Changing a nanobody against a Bacillales nucleotidyltransferase domain-containing protein

Target sequence: MARTEAEIREMIKQYVNALEREISVKRVILYGSYAKGTATNDSDIDIAVESNDFSDHYLKEWQRLYRYVWKSGADPLLEPRPLLRDSEPFMTEEILKTGKVIYEADKETALPD

Starting nanobody: EVQLVESGGGLVQPGGSLRLSCAASGRTLSNVWDGWFRQAPGKGRELVASILLKFNFTYYPDSVEGRFTISRDNAKRMVYLQMNSLRAEDTAVYYCAALYRIGPGNRKLYWGQGTQVTVSS

The two are predicted to dock like this:
């Protein structure tokens, strides 16, 4: 059985709470099969993490995002990536076009339910 | 299908070392991630070591960092956990786990049956 959207939102809330001990999270965008509504029990839970705090060391930032999957106790199928607008413009465009914002910090408000 | 079998558990004195092995057999799939979990009586499963193969990233929680090391021998389909400076609180059943790609956008987590590690005087 695929995870429900409520389960994913709760997982991401816990993930972001843990990650924010090191960086500020601007948004989390769910993409792939969960965003399209075609996910199964074995589907990756694909998220892109947007932050102004990412350094130029992209591999280290990617490693940090995975570390917090494990550290927060999130589902092992959670597959995070940093949203890298300048270095990955085509991937960024596709994620923003097809994805669903499931977390948004501050007064820029969380995605409506 | 993939099968995982742990070995190398046993009784060891505090300060001692053990090396756990996890042998994979069966269907050959693209391995994504390997991990070791432990479960003490009355507690939930705790991740104690992992490696993400794509980037060769390792992770250890603070409770074992510097004492435990995960390693792999891909040719033999083996994953290892070297445990040094063992403490009584490391007593648990240890499980290996592996995540394999089973299709585009799909991965499956497999578990071993566990091996007992007991740290006692």
């Amino acid at each position: 059985m695929a995870r429900t959207e409520a389960e994913i939102r709760e997982m991401i809330k816990q993930y972001v709470n843990a990650l924010e001990r090191e960086i500020s999270v601007k948004r989390v965008i769910l993409y792939g099969s969960y965003a399209k509504g075609t996910a199964t029990n074995d589907s990756d839970i694909d998220i892109a993490v947007e932050s102004n705090d990412f350094s130029d060391h992209y591999l280290k930032e990617w490693q940090r995002l995975y570390r917090y999957v494990w550290k927060s106790g999130a589902d092992p199928l959670l597959e995070p990536r940093p949203l890298l607008r300048d270095s990955e413009p085509f991937m960024t465009e596709e994620i923003l076009k097809t994805g669903k914002v499931i977390y948004e910090a501050d007064k820029e408000t969380a995605l409506p339910d | 299908e993939v099968q995982l079998v742990e070995s190398g558990g046993g009784l060891v004195q505090p300060g001692g070392s053990l090396r756990l092995s996890c042998a994979a057999s069966g269907r050959t799939l693209s391995n994504v991630w390997d991990g070791w979990f432990r479960q003490a009586p009355g507690k939930g499963r705790e991740l104690v070591a992992s490696i993400l193969l794509k980037f060769n990233f390792t992770y250890y929680p603070d409770s074992v960092e510097g004492r435990f090391t995960i390693s792999r021998d891909n040719a033999k389909r083996m994953v290892y956990l070297q445990m040094n400076s063992l403490r009584a609180e490391d007593t648990a059943v240890y499980y290996c786990a592996a995540l394999y790609r089973i299709g585009p956008g799909n991965r499956k987590l497999y578990w071993g049956q566990g091996t007992q590690v007991t740290v006692s005087s």

The site on the target has two parts. A helical face presents W62, Q63, Y66, R67, W70 and K71, and the nanobody meets it mainly with CDR2. Nearby, CDR3 meets an acidic patch of loop and strand containing D42, D44 and E79, bordered by P76 and L77.

All structures and outcomes here are computed predictions, and none has been measured. Numbering runs sequentially along each chain, with no antibody scheme. Changes are always in the nanobody, and each mutant is compared with the parent sequence, meaning the best design so far.

1. Q: What do F57W and L109N do? In CDR2, F57 lies against target L59, W62, Q63 and Y66, while L109 in CDR3 rests on target P76. A: The mutant ranks lower, and the parent sequence stays. It has no reliable docked model, so crowding by tryptophan and the loss of a nonpolar contact are only possible explanations.

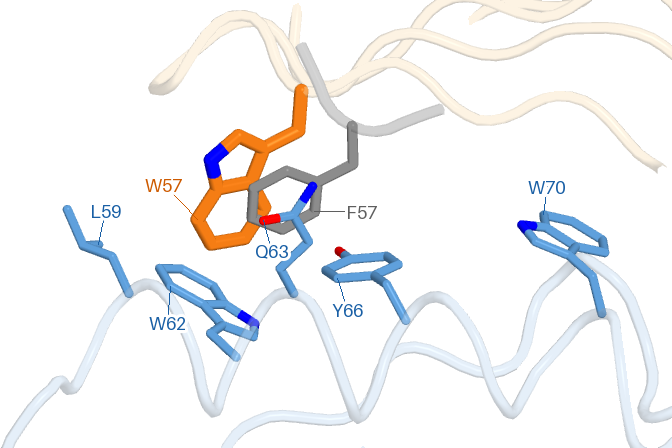
F57W beside target L59, W62, Q63, Y66 and W70, with the old side chain gray, the new one orange and target residues blue. The close-ups each come from a single predicted structure, whose polar contacts are dashed; some don't hold up in repeat predictions, and the text doesn't count them.

2. Q: How do the CDR2 changes F55Y and T58H fare? F55 contacts target L59 and W62, and T58 grazes target Q63. A: Predicted binding is essentially unchanged, and neither is kept. Y55 retains only L59 and H58 makes no lasting contact, suggesting some tolerance here.

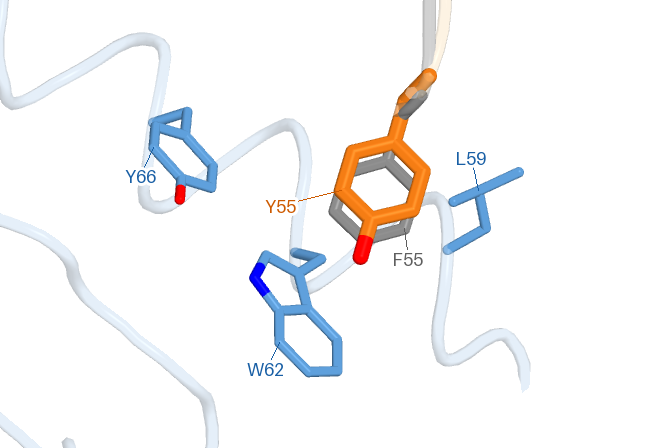
F55Y with target L59, W62 and Y66.

3. Q: What follows from S50W in CDR2 and L99W in CDR3? S50 only brushes target W70, and L99 brushes target P76 and L77. A: The mutant scores level with the parent sequence and is set aside. W50 reaches target Y66 and W70, while W99 meets target D44, L77 and E79, hydrogen-bonding to the last. However, nanobody I102 loses its contact, and G105 and R107 lose backbone hydrogen bonds, so gains and losses may cancel.

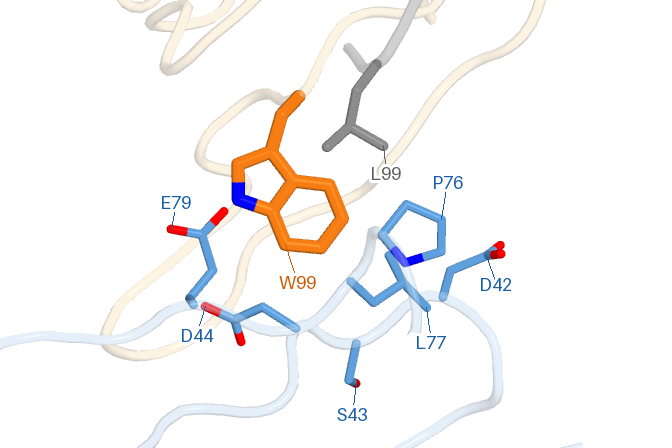
L99W with target D42, D44, P76, L77 and E79.

4. Q: What about F57D with R107N? F57 covers part of the target helix. In CDR3, R107 forms salt bridges with target D44 and E79 and hydrogen bonds with the backbone of D42 and L77. A: Predicted affinity decreases sharply, so both are dropped. No dependable pose emerges. Putting a charge against aromatic residues and removing one from the acidic patch could each be costly.

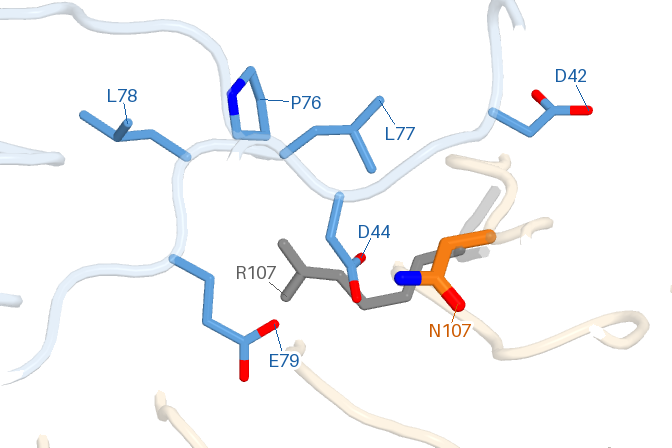
R107N laid onto the earlier design's pose, with target D42, D44, P76, L77 and E79.

5. Q: How does CDR3 respond to G105I and L109F? G105 shares a backbone hydrogen bond with target D44, and L109 touches target P76. A: This mutant ranks far lower and is discarded. Its placement is uncertain, though a branched side chain at 105 might distort the loop.

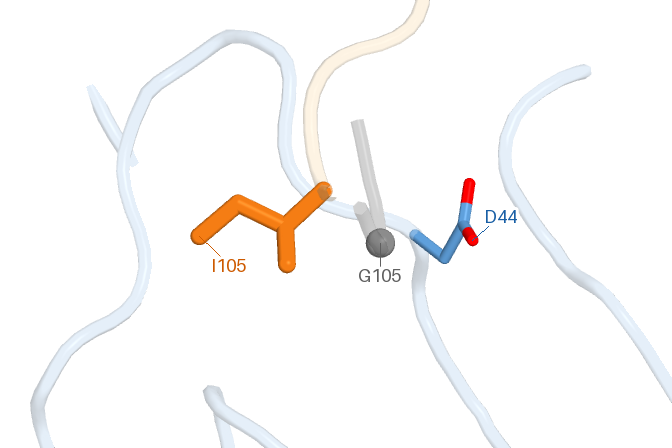
G105I laid onto the earlier design's pose, beside target D44.

6. Q: And G105L with R107N? Both original residues bind target D44, G105 through its backbone and R107 through its charge. A: The pair is computed to be strongly unfavorable and is not kept. The model cannot place the nanobody with confidence. Both R107N mutants fare badly, hinting that the charge matters, although each carries a second change.

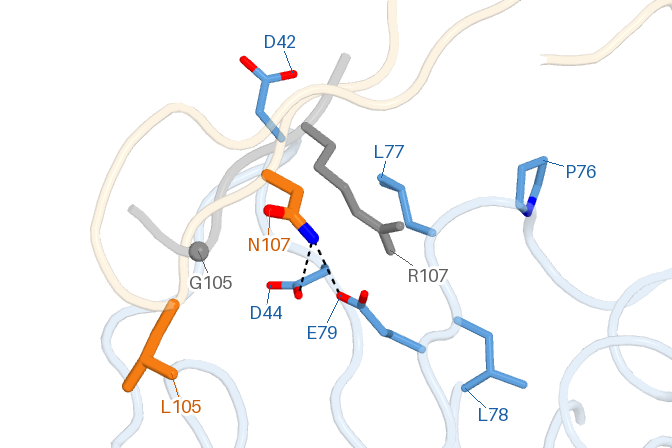
R107N and G105L with target D42, D44, L77 and E79.

7. Q: What happens with L52P in CDR2 and R101K in CDR3? L52 sits against target Y66, and R101 forms a salt bridge with target D44. A: Predicted binding is reduced, and the parent sequence stands. P52 touches target W70 instead, K101 finds no stable partner, and nanobody F55 leaves target L59, although W33 gains target P76. The lost salt bridge or a proline-constrained CDR2 may be responsible.

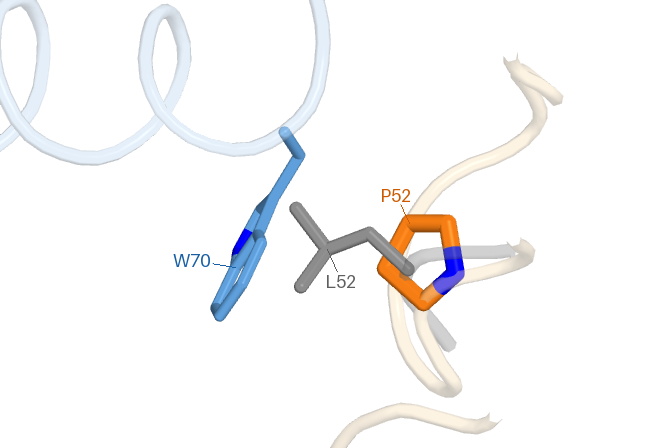
L52P beside target W70, with the old binder laid onto the new pose.

8. Q: Where do W33Y and P104G lead? W33 in CDR1 leans on target W70, while P104 in CDR3 has no consistent contact. A: The mutant scores far below the parent sequence and is dropped. Without a trustworthy pose, contacts cannot explain this, though glycine might loosen CDR3.

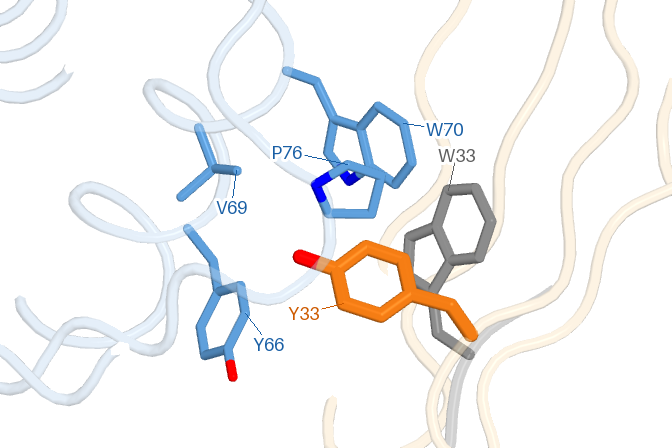
W33Y with target Y66, V69, W70 and P76.

9. Q: What is the effect of N106Q and R107K in CDR3? N106 touches target D42 and hydrogen-bonds to S43, and R107 bridges target D44 and E79. A: Predicted affinity increases, making this the new parent sequence. Q106 keeps both partners and adds a hydrogen bond to target T40. K107 keeps both salt bridges and the backbone bond to D42, but gives up L77. Longer reach at 106 with the charge preserved at 107 may explain the gain.

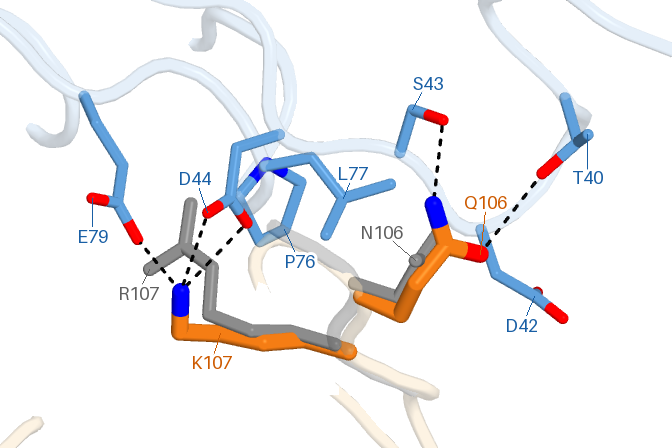
R107K and N106Q with target T40, D42, S43, D44 and E79.

10. Q: How do S50G and F57L compare? S50 skims target W70, and F57 now spans target L59, W62, Q63, Y66 and W70. A: The mutant ranks higher, and both changes carry forward. G50 still only skims W70, L57 lies against target Q63, R67 and W70, and nanobody F55 gains target Q63. The smaller pair may let CDR2 settle better on the helix.

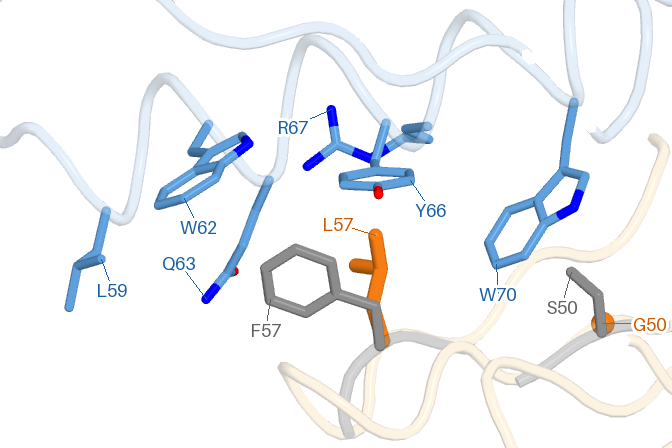
F57L and S50G with target W62, Q63, Y66, R67 and W70.

11. Q: What comes of L57V and Y59I in CDR2? L57 contacts target Q63, R67 and W70, and nanobody Y59 contacts target W70 and K71. A: Predicted binding is greatly reduced, so neither is kept. V57 reaches only Q63, I59 trades K71 for R67, and nanobody F55 loses target Q63 and Y66. Despite new contacts from nanobody W33 and K107, the shorter side chains seem to cover the helix poorly.

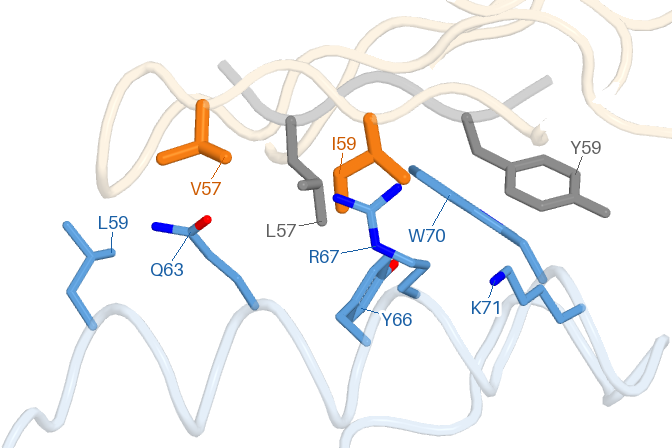
Y59I and L57V with target Q63, Y66, R67, W70 and K71.

12. Q: What do G105K and L109Q bring? G105 bonds to the backbone of target D44, and L109 now just grazes target P76. A: The mutant ranks about the same and is not adopted. K105 keeps the backbone bond and adds a salt bridge to target D46, while Q109 remains marginal. An exposed salt bridge may add little, since water competes for both charges.

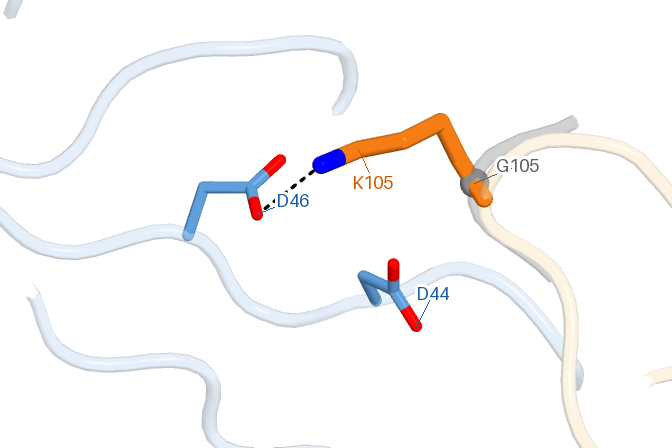
G105K with target D44 and D46.

13. Q: How does Y59L with G105Y score? Nanobody Y59 rests on target W70 and K71, and G105 holds the backbone of target D44. A: It scores far below the parent sequence, which stays. No convincing complex is modelled. Losing the ring at 59 or adding hydrophobic bulk beside the acidic patch could account for this.

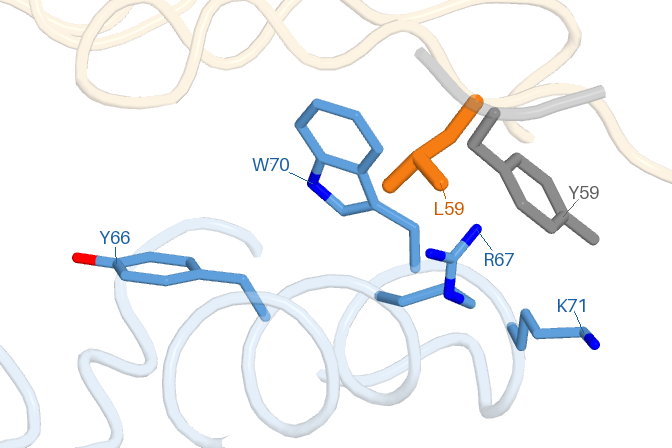
Y59L with target Y66, R67, W70 and K71.

14. Q: What results from W33Y and L57F? W33 now touches target W70 and P76, and L57 touches target Q63, R67 and W70. A: Predicted affinity decreases steeply, and both are rejected. Y33 loses P76 and F57 loses Q63. This second W33Y mutant casts suspicion on tyrosine, but the change also restores the larger residue at 57, so the cause stays open.

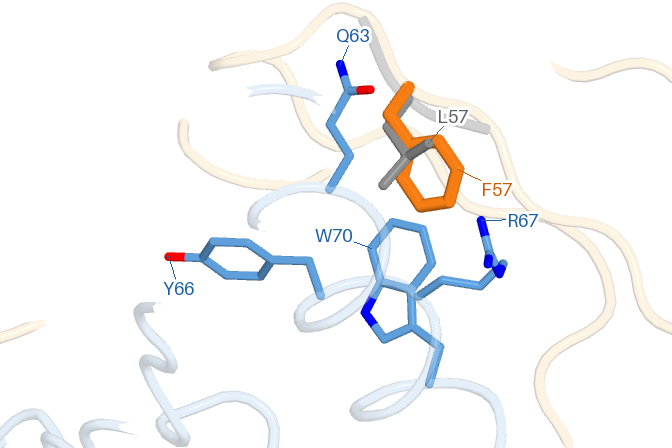
L57F with target Q63, Y66, R67 and W70.

15. Q: What about L57G and R101L? L57 lies on the target helix, while R101 has no persistent contact in this parent sequence. A: The combination is computed to be highly unfavorable and is left behind. The docking is too uncertain to read, but glycine presumably leaves a gap, and leucine removes a charge near the acidic patch.

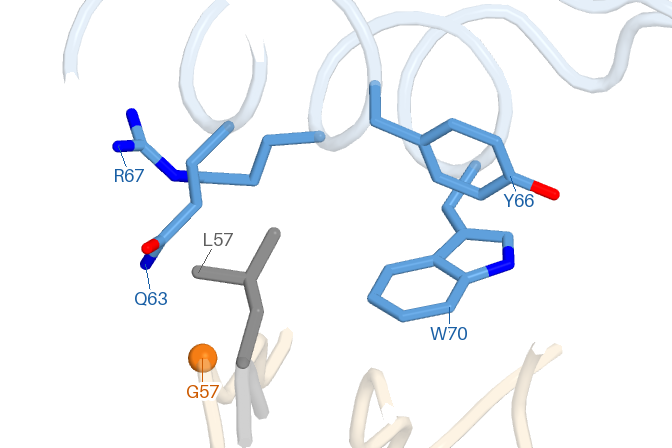
L57G with target Q63, Y66, R67 and W70.

16. Q: How do W33S and L109Q fare together? W33 contacts target W70 and P76, and L109 lightly touches P76. A: Predicted binding is improved, and this becomes the parent sequence. S33 hardly reaches W70, but Q109 and nanobody L99 now sit against P76. Nanobody R101 regains its salt bridge with target D44, and K107 rests against target E79. Removing tryptophan may let CDR3 approach more closely. L109Q brought no gain in mutant 12, but neither change is tested alone.

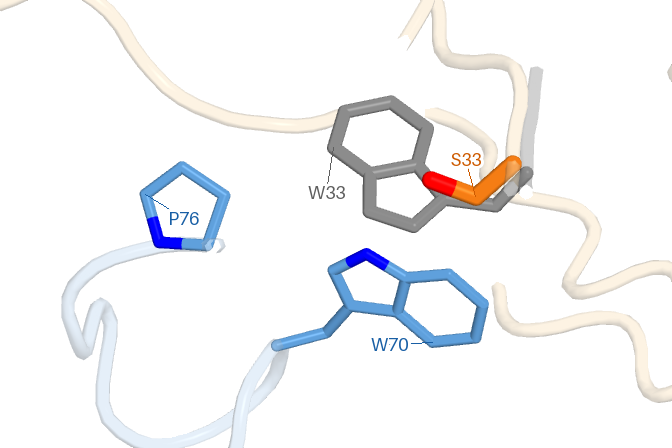
W33S with target W70 and P76.

17. Q: What do L52I and Y59F do in CDR2? L52 contacts target Y66 and W70, and nanobody Y59 contacts target W70 and K71. A: The mutant ranks much lower and is not kept. Both new residues retain those partners, and F59 adds target R67. Nanobody F55 gains target L59, while K54, L57 and K107 each lose a contact. These modest shifts do not readily explain so large a drop.

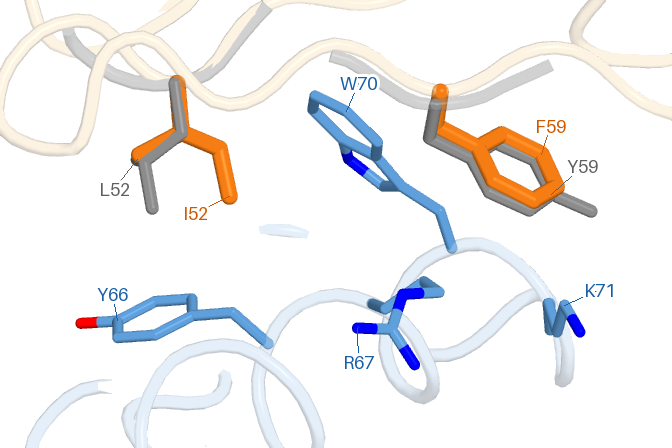
Y59F and L52I with target Y66, R67, W70 and K71.

18. Q: What is the effect of F55W and G105A? F55 lies against target W62, Q63 and Y66, and G105 bonds to the backbone of target D44. A: Predicted affinity is about unchanged, so the parent sequence remains. W55 adds target L59 and A105 keeps the backbone bond. Lost contacts at nanobody K54, L99 and R101 may offset the larger ring.

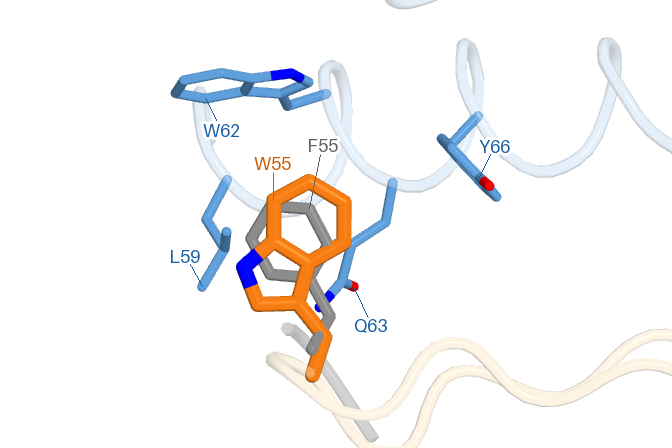
F55W with target L59, W62, Q63 and Y66.

The best design is mutant 16, which carries W33S, S50G, F57L, N106Q, R107K and L109Q. It ranks far higher than the start, and its interface is predicted with confidence.

Final sequence: EVQLVESGGGLVQPGGSLRLSCAASGRTLSNVSDGWFRQAPGKGRELVAGILLKFNLTYYPDSVEGRFTISRDNAKRMVYLQMNSLRAEDTAVYYCAALYRIGPGQKKQYWGQGTQVTVSS

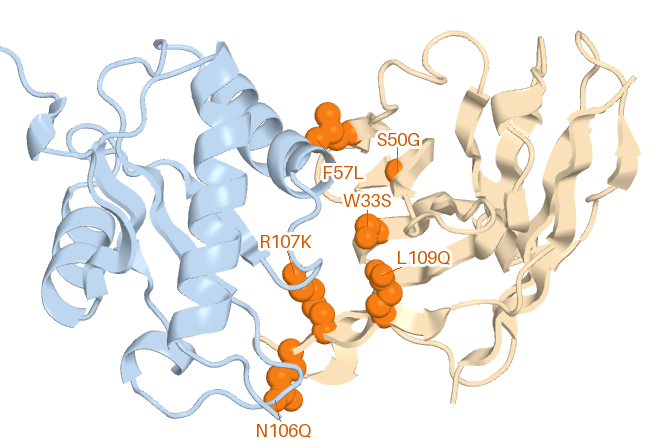
The whole final complex, with the target pale blue, the nanobody pale orange and side chains that differ from the start as orange spheres.

On the target helix, the predictions favor well-fitted nonpolar and aromatic side chains. Nanobody L47, L52, L57 and Y59 surround target W70, while F55 covers target W62, Q63 and Y66. Leucine fares best at 57, tyrosine is preferred at 59, and 55 tolerates other aromatic rings. The best design has small residues at 33 and 50.

At the acidic patch, they favor positive charge and hydrogen bonding. Nanobody K107 pairs with target D44 and E79, R101 with D44, and Q106 with T40, while the backbones at 105 and 107 bond to target D44 and D42. Nanobody L99 and Q109 flank target P76.

The predictions argue against asparagine at 107, large hydrophobic residues at 105, tyrosine at 33, and replacing L52, L57 or Y59. Because every mutant pairs two changes, these single-position preferences remain inferences.